# Mutating an antibody against ferrous iron transport protein A

A leucine on a β-strand, flanked by polar and charged side chains, marks the site where an antibody Fv meets ferrous iron transport protein A from Erysipelotrichaceae. All structures and binding effects here are predicted by computation, not measured in a laboratory.

Target: MTTLSTIEIGQTVEVKKLDLDEATALRLQSLGMIIGTKITVLARKGKGTMIIDLRKTRFALGPSITEHIEVEHV

Starting antibody: VH: QVQLQQSGPELVRPGVSVKISCKGSGHTFTDYFMHWVRQSHVKSLEWIGVISPEFAKANYNQRFKGKATMTVDKSSSTAYLELARLTSEDSAIYYCSRRSIRLPIGMDYWGQGTTLTVSS VL: DIMLTQSPLSLPVSLGDQASISCRSSQGLSESDAIKLFEWYLQKPGQSPKLLIYKASNRFSGVPDRFSGSGSGTDFILKISRVEAEDLGVYYCFQRFGKNNTFGGGTKLEIK

The two are predicted to dock like this:
Amino acid sequence: MTTLSTIEIGQTVEVKKLDLDEATALRLQSLGMIIGTKITVLARKGKGTMIIDLRKTRFALGPSITEHIEVEHV
Amino acid sequence: QVQLQQSGPELVRPGVSVKISCKGSGHTFTDYFMHWVRQSHVKSLEWIGVISPEFAKANYNQRFKGKATMTVDKSSSTAYLELARLTSEDSAIYYCSRRSIRLPIGMDYWGQGTTLTVSS
Amino acid sequence: DIMLTQSPLSLPVSLGDQASISCRSSQGLSESDAIKLFEWYLQKPGQSPKLLIYKASNRFSGVPDRFSGSGSGTDFILKISRVEAEDLGVYYCFQRFGKNNTFGGGTKLEIK
């Protein structure tokens, strides 16, 4: 299974699973990250931080989160 | 109308650097990745890399690391490709092309190409 | 590195013929990723490449329905059901794969 942490700049993926503790998963969902949401990787920063586009909003996510978001290319 | 206008042809000596420009119009510059692709008689089409215009962060084909540097200037909606330590093997037509950040479509608009000739 | 091998390298046809162009990858992605990351481009004489097919089978806007793409895994095919003179040029497959985005070597479609 592919995780968001492995996705390169220029690729768009769809969320398949939030494999995270319930509190973290609910917080991500409240920001609009639900099953089927499209995410595009815009940048990679140090220490595994990724900048993504989600519904025209930019988010910075650390590896503790991106390693547990299962995705599929779209 | 969407346009990607590239800078004119270059004739240069081996060992120097060149910087090719690609100016976008007719679309929101930061809604599209900019790709660079070259075409030579020997190797045909080769993908050089992609740059995110908002963050100026790039993903390079490994074979062009150290050779190519991609940059952007958001204020002028212009992407740049710099090529270093040129040899005759770098003689090619260089294209810019765009790809939507959000729609799963390919490289749907291409510049006219910039011919680079590196004289032996 | 991923290599894309196109066959044939040159494809002479008569007008009205069906044409088939094959593109084979040296390395497999998942079935789903391979299809979603696969594209075809046409470069007509004297022009820049133009997008023809995306996601293996979806025709880009303005592309005639005589063009169809199919395939999965490592093997992809572009078919032209009735070749017209305007179809002349070089066809390139393109596979996205993170840092290993790669074009095929091209197939030249020429009219006999």

The prefixes H: and L: mark the antibody's heavy and light chains, each numbered sequentially. Target residues have no prefix.

At the start, that leucine, L42, lies against H:F33, H:F55 and H:I101. Beside it, H:E54 forms a salt bridge with R58, and H:R102 forms one with D53. CDR-L1 meets the target's C-terminal E72, H73 and V74. Each variant is built on, and compared with, the best design so far: the current lead.

## H:K57Y and H:P104T

With H:K57Y and H:P104T, the modelled interaction gets stronger, and this variant becomes the current lead. In CDR-H2, the lysine touches only A43, whereas the tyrosine also covers I9 and R44. H:F33 and H:N59 gain contact with I9 too. In CDR-H3, the proline just grazes V74, while the threonine rests against both V74 and T12. Broader packing probably helps, though neither mutation can be credited alone.

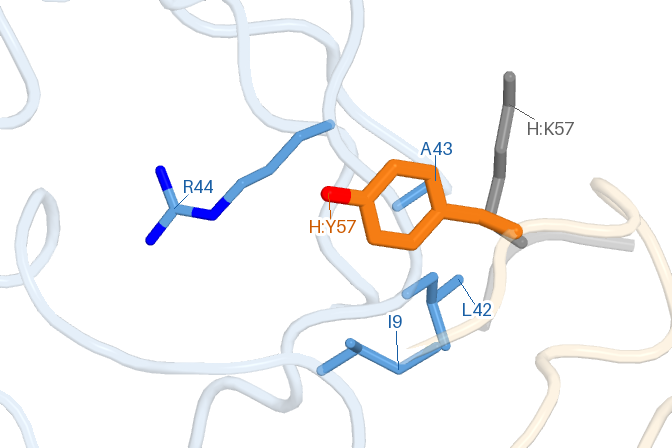
H:K57Y, with the old side chain gray, the new one orange, and target residues I9, L42, A43 and R44 blue. These views use one predicted model apiece and draw its polar contacts as dashes; a bond that most other predictions lack is treated as absent in the text.

## H:F55L and H:I101L

Pairing H:F55L with H:I101L weakens the modelled interaction. In CDR-H2, leucine keeps the phenylalanine's contacts with L42 and I51 but loses A43 and R58. In CDR-H3, H:L101 retains L42 and the backbone hydrogen bond to T40, but gives up the isoleucine's packing against T40 and D53. Both replacements are hydrophobic, which suggests that shape matters too.

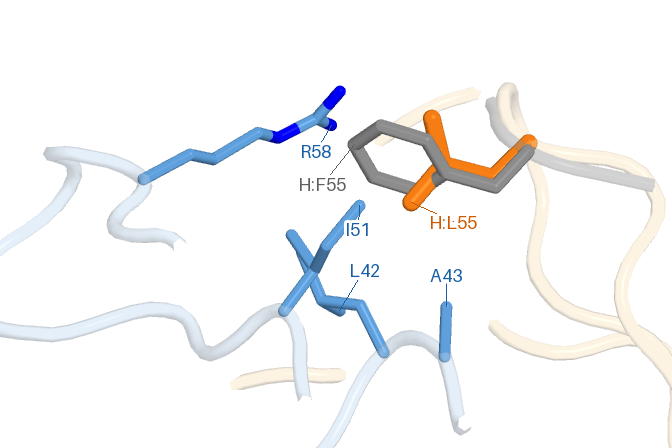
H:F55L beside target residues L42, A43, I51 and R58.

## H:F33V and H:Y57L

The modelled interaction gets much weaker with H:F33V and H:Y57L. In the current lead, H:F33 of CDR-H1 spans I9, G10, T40 and L42, and H:Y57 also touches I9. Smaller aliphatic side chains may leave this surface poorly covered, but the variant cannot be placed reliably on the target.

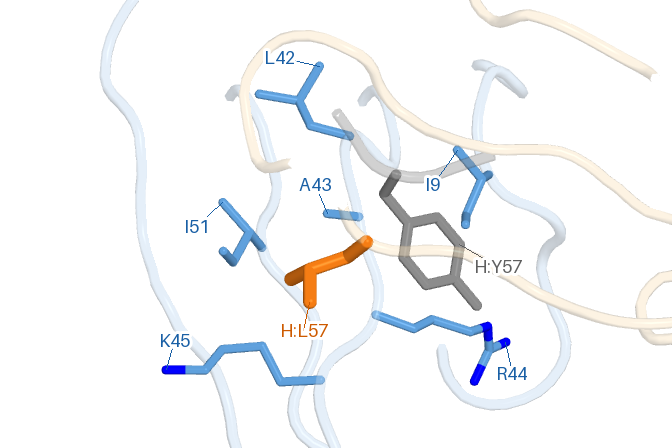
H:Y57L with target residues including I9, A43 and R44.

## H:E54P and H:R102K

H:E54P and H:R102K together make the modelled interaction far weaker. The original residues form the salt bridges to R58 and D53. Proline removes a negative charge and may distort CDR-H2, while lysine keeps a positive charge without arginine's flat tip. The new complex is too uncertain to show which matters.

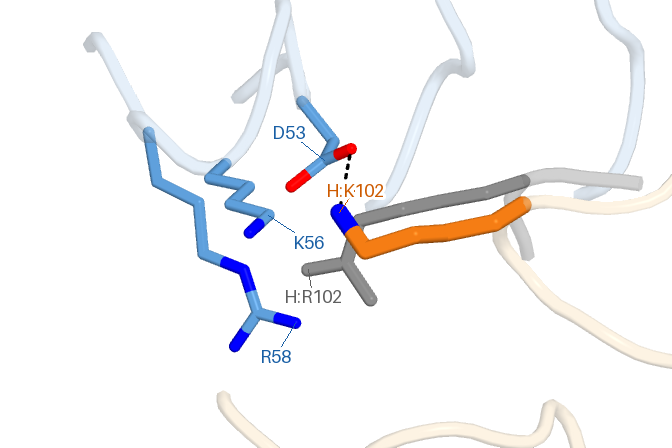
H:R102K near target residues D53, K56 and R58.

## L:S32A

L:S32A leaves the modelled interaction about the same, and it is not carried forward. Removing the CDR-L1 hydroxyl removes a hydrogen bond to E72, and the salt bridge between L:K36 and E72 also disappears. These links apparently add little, perhaps because water competes for them.

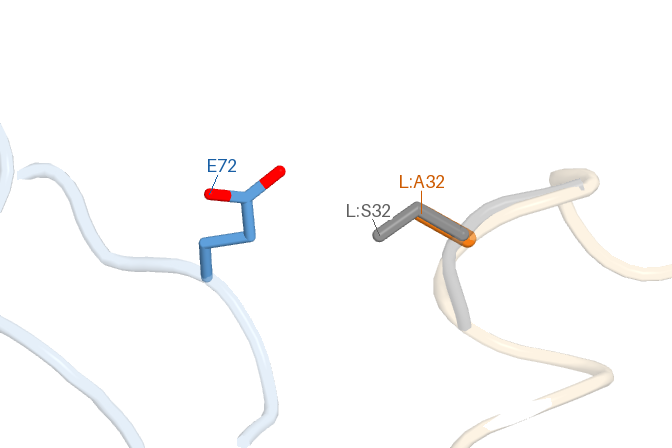
L:S32A next to target residue E72.

## H:R99N and L:R96N

Introducing H:R99N and L:R96N greatly weakens the modelled interaction. These arginines, in CDR-H3 and CDR-L3, only brush G10. The asparagines do likewise, with L:N96 also skimming Q11, so the contacts do not explain the loss.

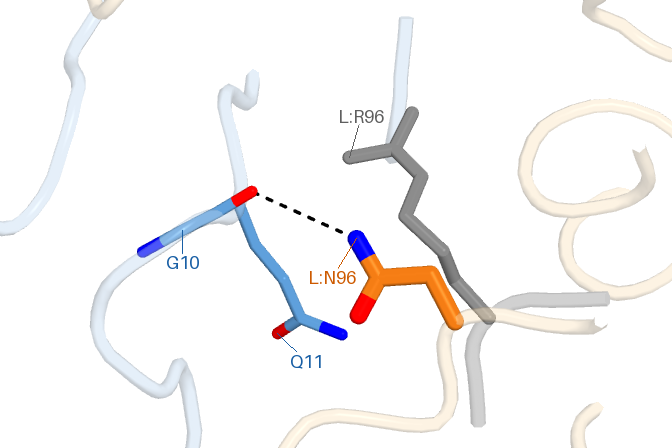
L:R96N with target residues G10 and Q11.

## H:F33L and H:Y57A

The variant carrying H:F33L and H:Y57A has a weaker modelled interaction. H:L33 keeps G10 but loses I9, T40 and L42, and H:A57 reaches only A43. H:N59 also loses I9, although H:S52 gains packing against L42. The likely cost is the hydrophobic surface that the rings no longer cover.

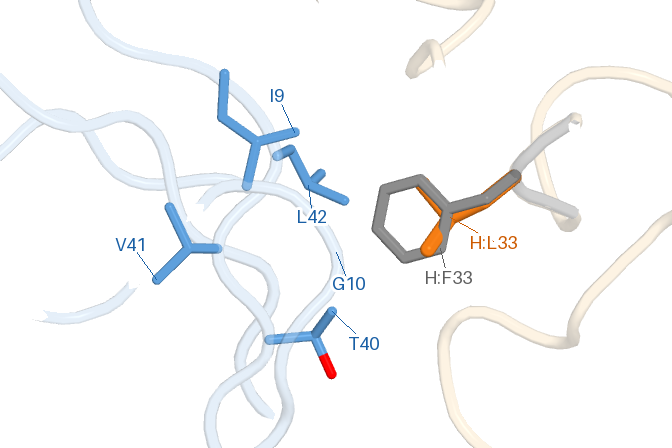
H:F33L among target residues I9, G10, T40, V41 and L42.

## H:R102K and L:G98T

With H:R102K and L:G98T, the modelled interaction gets weaker. The lysine still touches K56 but lacks arginine's salt bridge to D53, possibly leaving an uncompensated positive charge beside a target lysine. In CDR-L3, the threonine grazes E8, where glycine grazes E8 and Q11. Other contacts shift too, including the loss of H:F55's contact with R58, so the cause is uncertain.

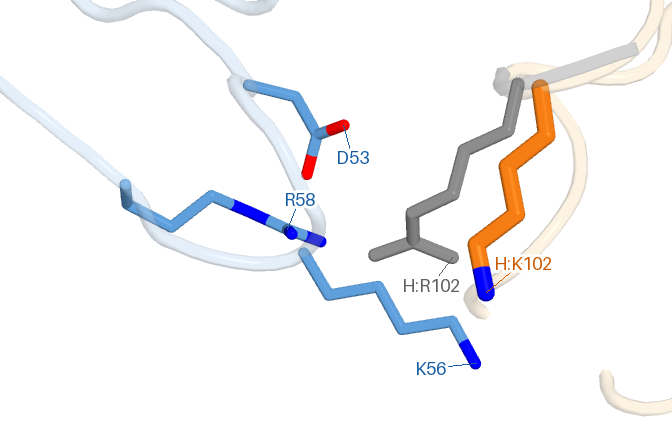
H:R102K alongside target residues D53, K56 and R58.

## H:F55D and H:I101R

Combining H:F55D and H:I101R makes the modelled interaction much weaker. Both original side chains lie against L42, and burying charges against a leucine is generally costly. That is a plausible explanation, though no dependable structure emerges to support it.

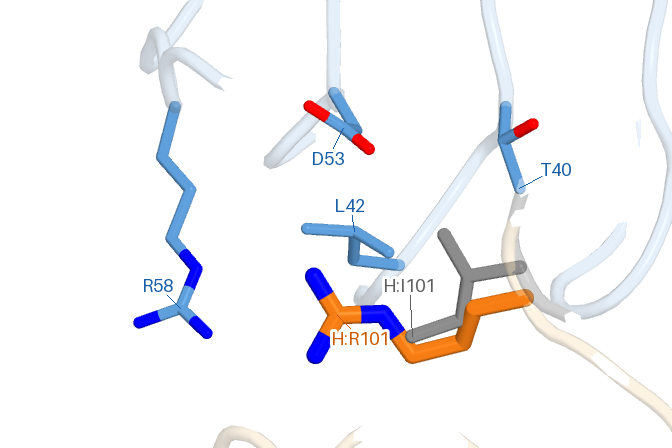
H:I101R with target residues T40, L42, D53 and R58.

## L:L37H and L:G98S

The modelled interaction weakens sharply with L:L37H and L:G98S. In CDR-L1, histidine keeps the leucine's contact with H73 and adds a hydrogen bond to it, while L:D33 loses its own. The serine makes no lasting contact, and H:F33 loses I9. New hydrogen bonds also form to G10 and Q11. These mixed changes do not readily explain the loss, and they show that added hydrogen bonds guarantee nothing.

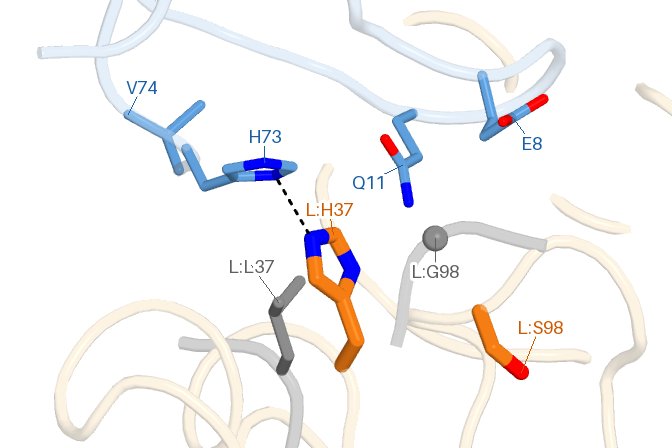
L:L37H and L:G98S with target residues E8, Q11, H73 and V74.

## H:I51Q and L:R96T

H:I51Q with L:R96T gives a far weaker modelled interaction. H:I51, in CDR-H2, only skims I9, as L:R96 does G10, and the variant's placement is unreliable. Such faint contacts leave the result unexplained, although either residue might support loop shape.

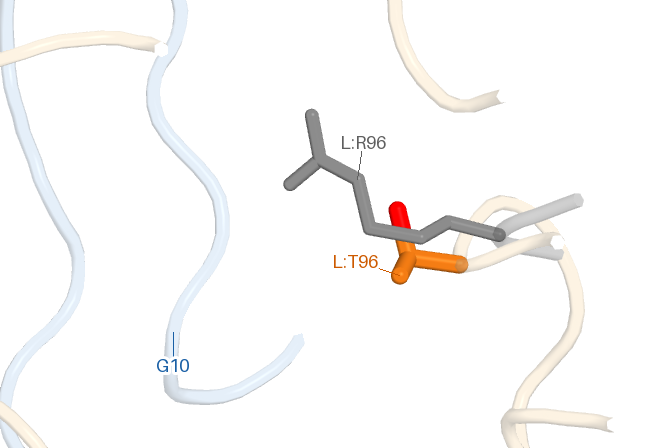
L:R96T near target residue G10.

## L:K55M

On its own, L:K55M makes the modelled interaction much weaker. This CDR-L2 lysine has only a glancing contact with V74, yet with methionine the antibody finds no well-defined position on the target. Losing the charge may act indirectly, but the contacts give no answer.

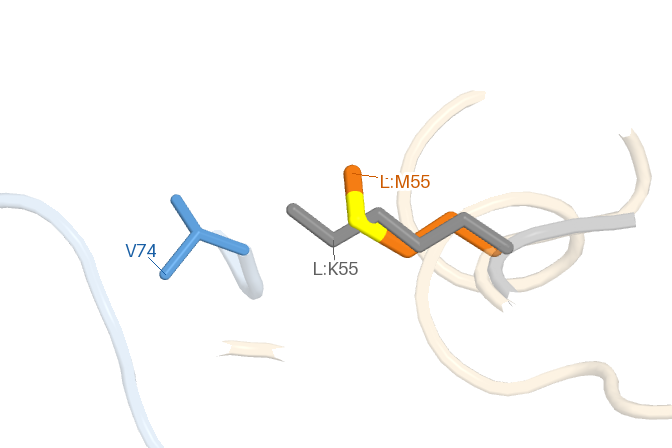
L:K55M beside target residue V74.

## H:F33Y and H:F55S

After H:F33Y and H:F55S, the modelled interaction is far weaker. Both phenylalanines touch L42 in the current lead. The added hydroxyl may fit poorly, or serine may leave L42, A43 and I51 uncovered. The variant's own contacts cannot be trusted.

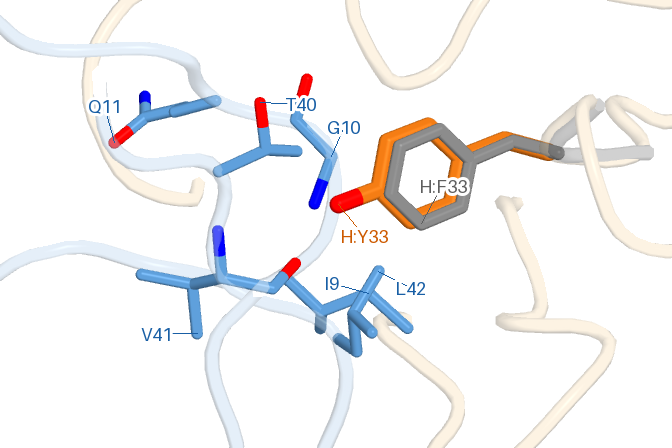
H:F33Y, overlaid on the earlier design's pose, with target residues including I9, G10, T40 and L42.

## H:F33L and H:I101Y

H:F33L plus H:I101Y also weakens the modelled interaction greatly. The original residues share T40 and L42. Shrinking one and enlarging the other may spoil their joint fit, though the prediction yields no reliable arrangement to inspect.

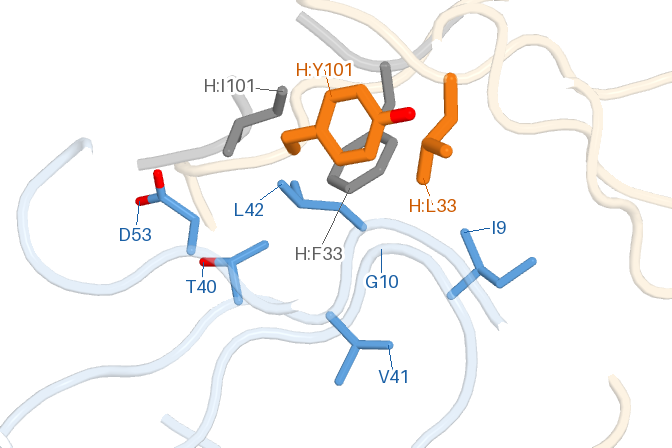
H:I101Y and H:F33L with target residues I9, G10, T40, V41, L42 and D53.

## H:R99K and L:S32N

H:R99K and L:S32N strengthen the modelled interaction, and both join the current lead. The lysine brushes G10 just as arginine does. The asparagine keeps serine's hydrogen bond to E72, rests against that residue, and adds a hydrogen bond to the H73 backbone. Meanwhile, L:K36 loses its salt bridge to E72, and H:I101 loses packing against T40 and D53. The longer amide offers the most visible explanation, but neither mutation is tested alone.

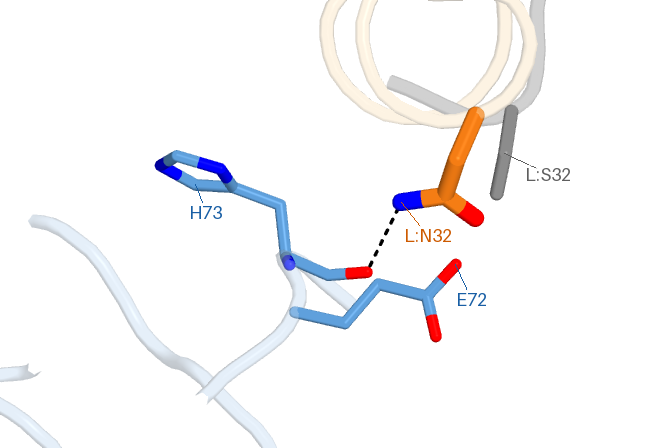
L:S32N next to target residues E72 and H73.

## H:F55M and H:R102K

The modelled interaction gets much weaker with H:F55M and H:R102K. A flexible chain replaces the ring over L42, A43 and I51, and lysine replaces the arginine paired with D53. Losing these flat groups may hurt the fit, but the new geometry is unresolved.

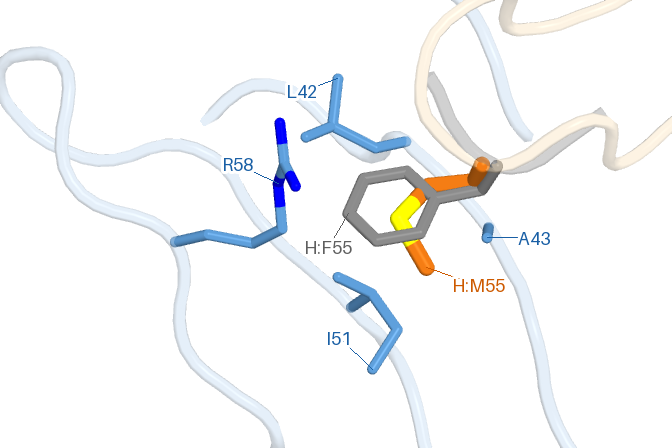
H:F55M among target residues L42, A43, I51 and R58.

## H:R102Y

With H:R102Y, the modelled interaction gets stronger, and the variant becomes the current lead. Arginine pairs with D53 and touches K56, but sits near the like-charged R58. Tyrosine gives up the salt bridge, lies against D53 and K56, and hydrogen-bonds to R58. H:I101 also regains packing against T40, and the L:G98 backbone bonds to Q11. A neutral, polar ring probably suits this mixed-charge patch because it provides contact without repulsion.

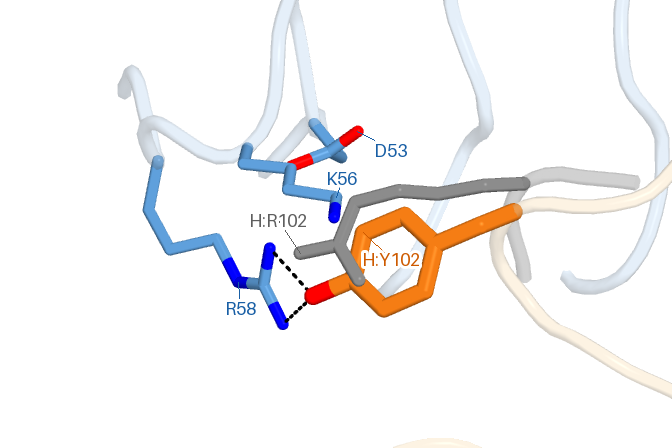
H:R102Y with target residues D53, K56 and R58.

## What this target wants from a binder

The best design carries H:K57Y, H:R99K, H:R102Y, H:P104T and L:S32N, and its modelled interaction is much stronger than the starting antibody's.

Final antibody: VH: QVQLQQSGPELVRPGVSVKISCKGSGHTFTDYFMHWVRQSHVKSLEWIGVISPEFAYANYNQRFKGKATMTVDKSSSTAYLELARLTSEDSAIYYCSRKSIYLTIGMDYWGQGTTLTVSS VL: DIMLTQSPLSLPVSLGDQASISCRSSQGLSENDAIKLFEWYLQKPGQSPKLLIYKASNRFSGVPDRFSGSGSGTDFILKISRVEAEDLGVYYCFQRFGKNNTFGGGTKLEIK

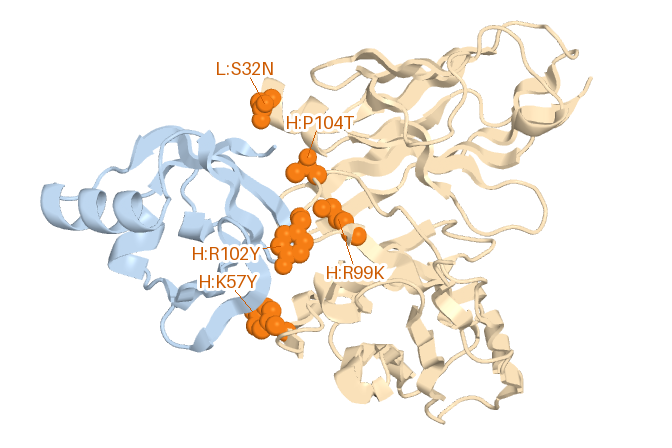
The final complex, with the target pale blue, the antibody pale orange, and side chains that differ from the start as orange spheres.

The predictions favor a closely fitted hydrophobic cover for L42 and I9: phenylalanines H:F33 and H:F55, the branched H:I101, and the broad ring of H:Y57. At the charged patch, they favor neutral H:Y102, with acidic H:E54 still paired to R58. Toward the C-terminus, the best design uses the amide of L:N32 at E72 and H73, L:D33 and L:L37 at H73, and the small H:T104 at V74.

The predictions discourage smaller or charged side chains around L42, and every variant containing H:R102K fares worse, although all of this evidence comes from paired mutations. They also favor keeping L:K55 and, less certainly, L:R96, even though both make little contact with the target.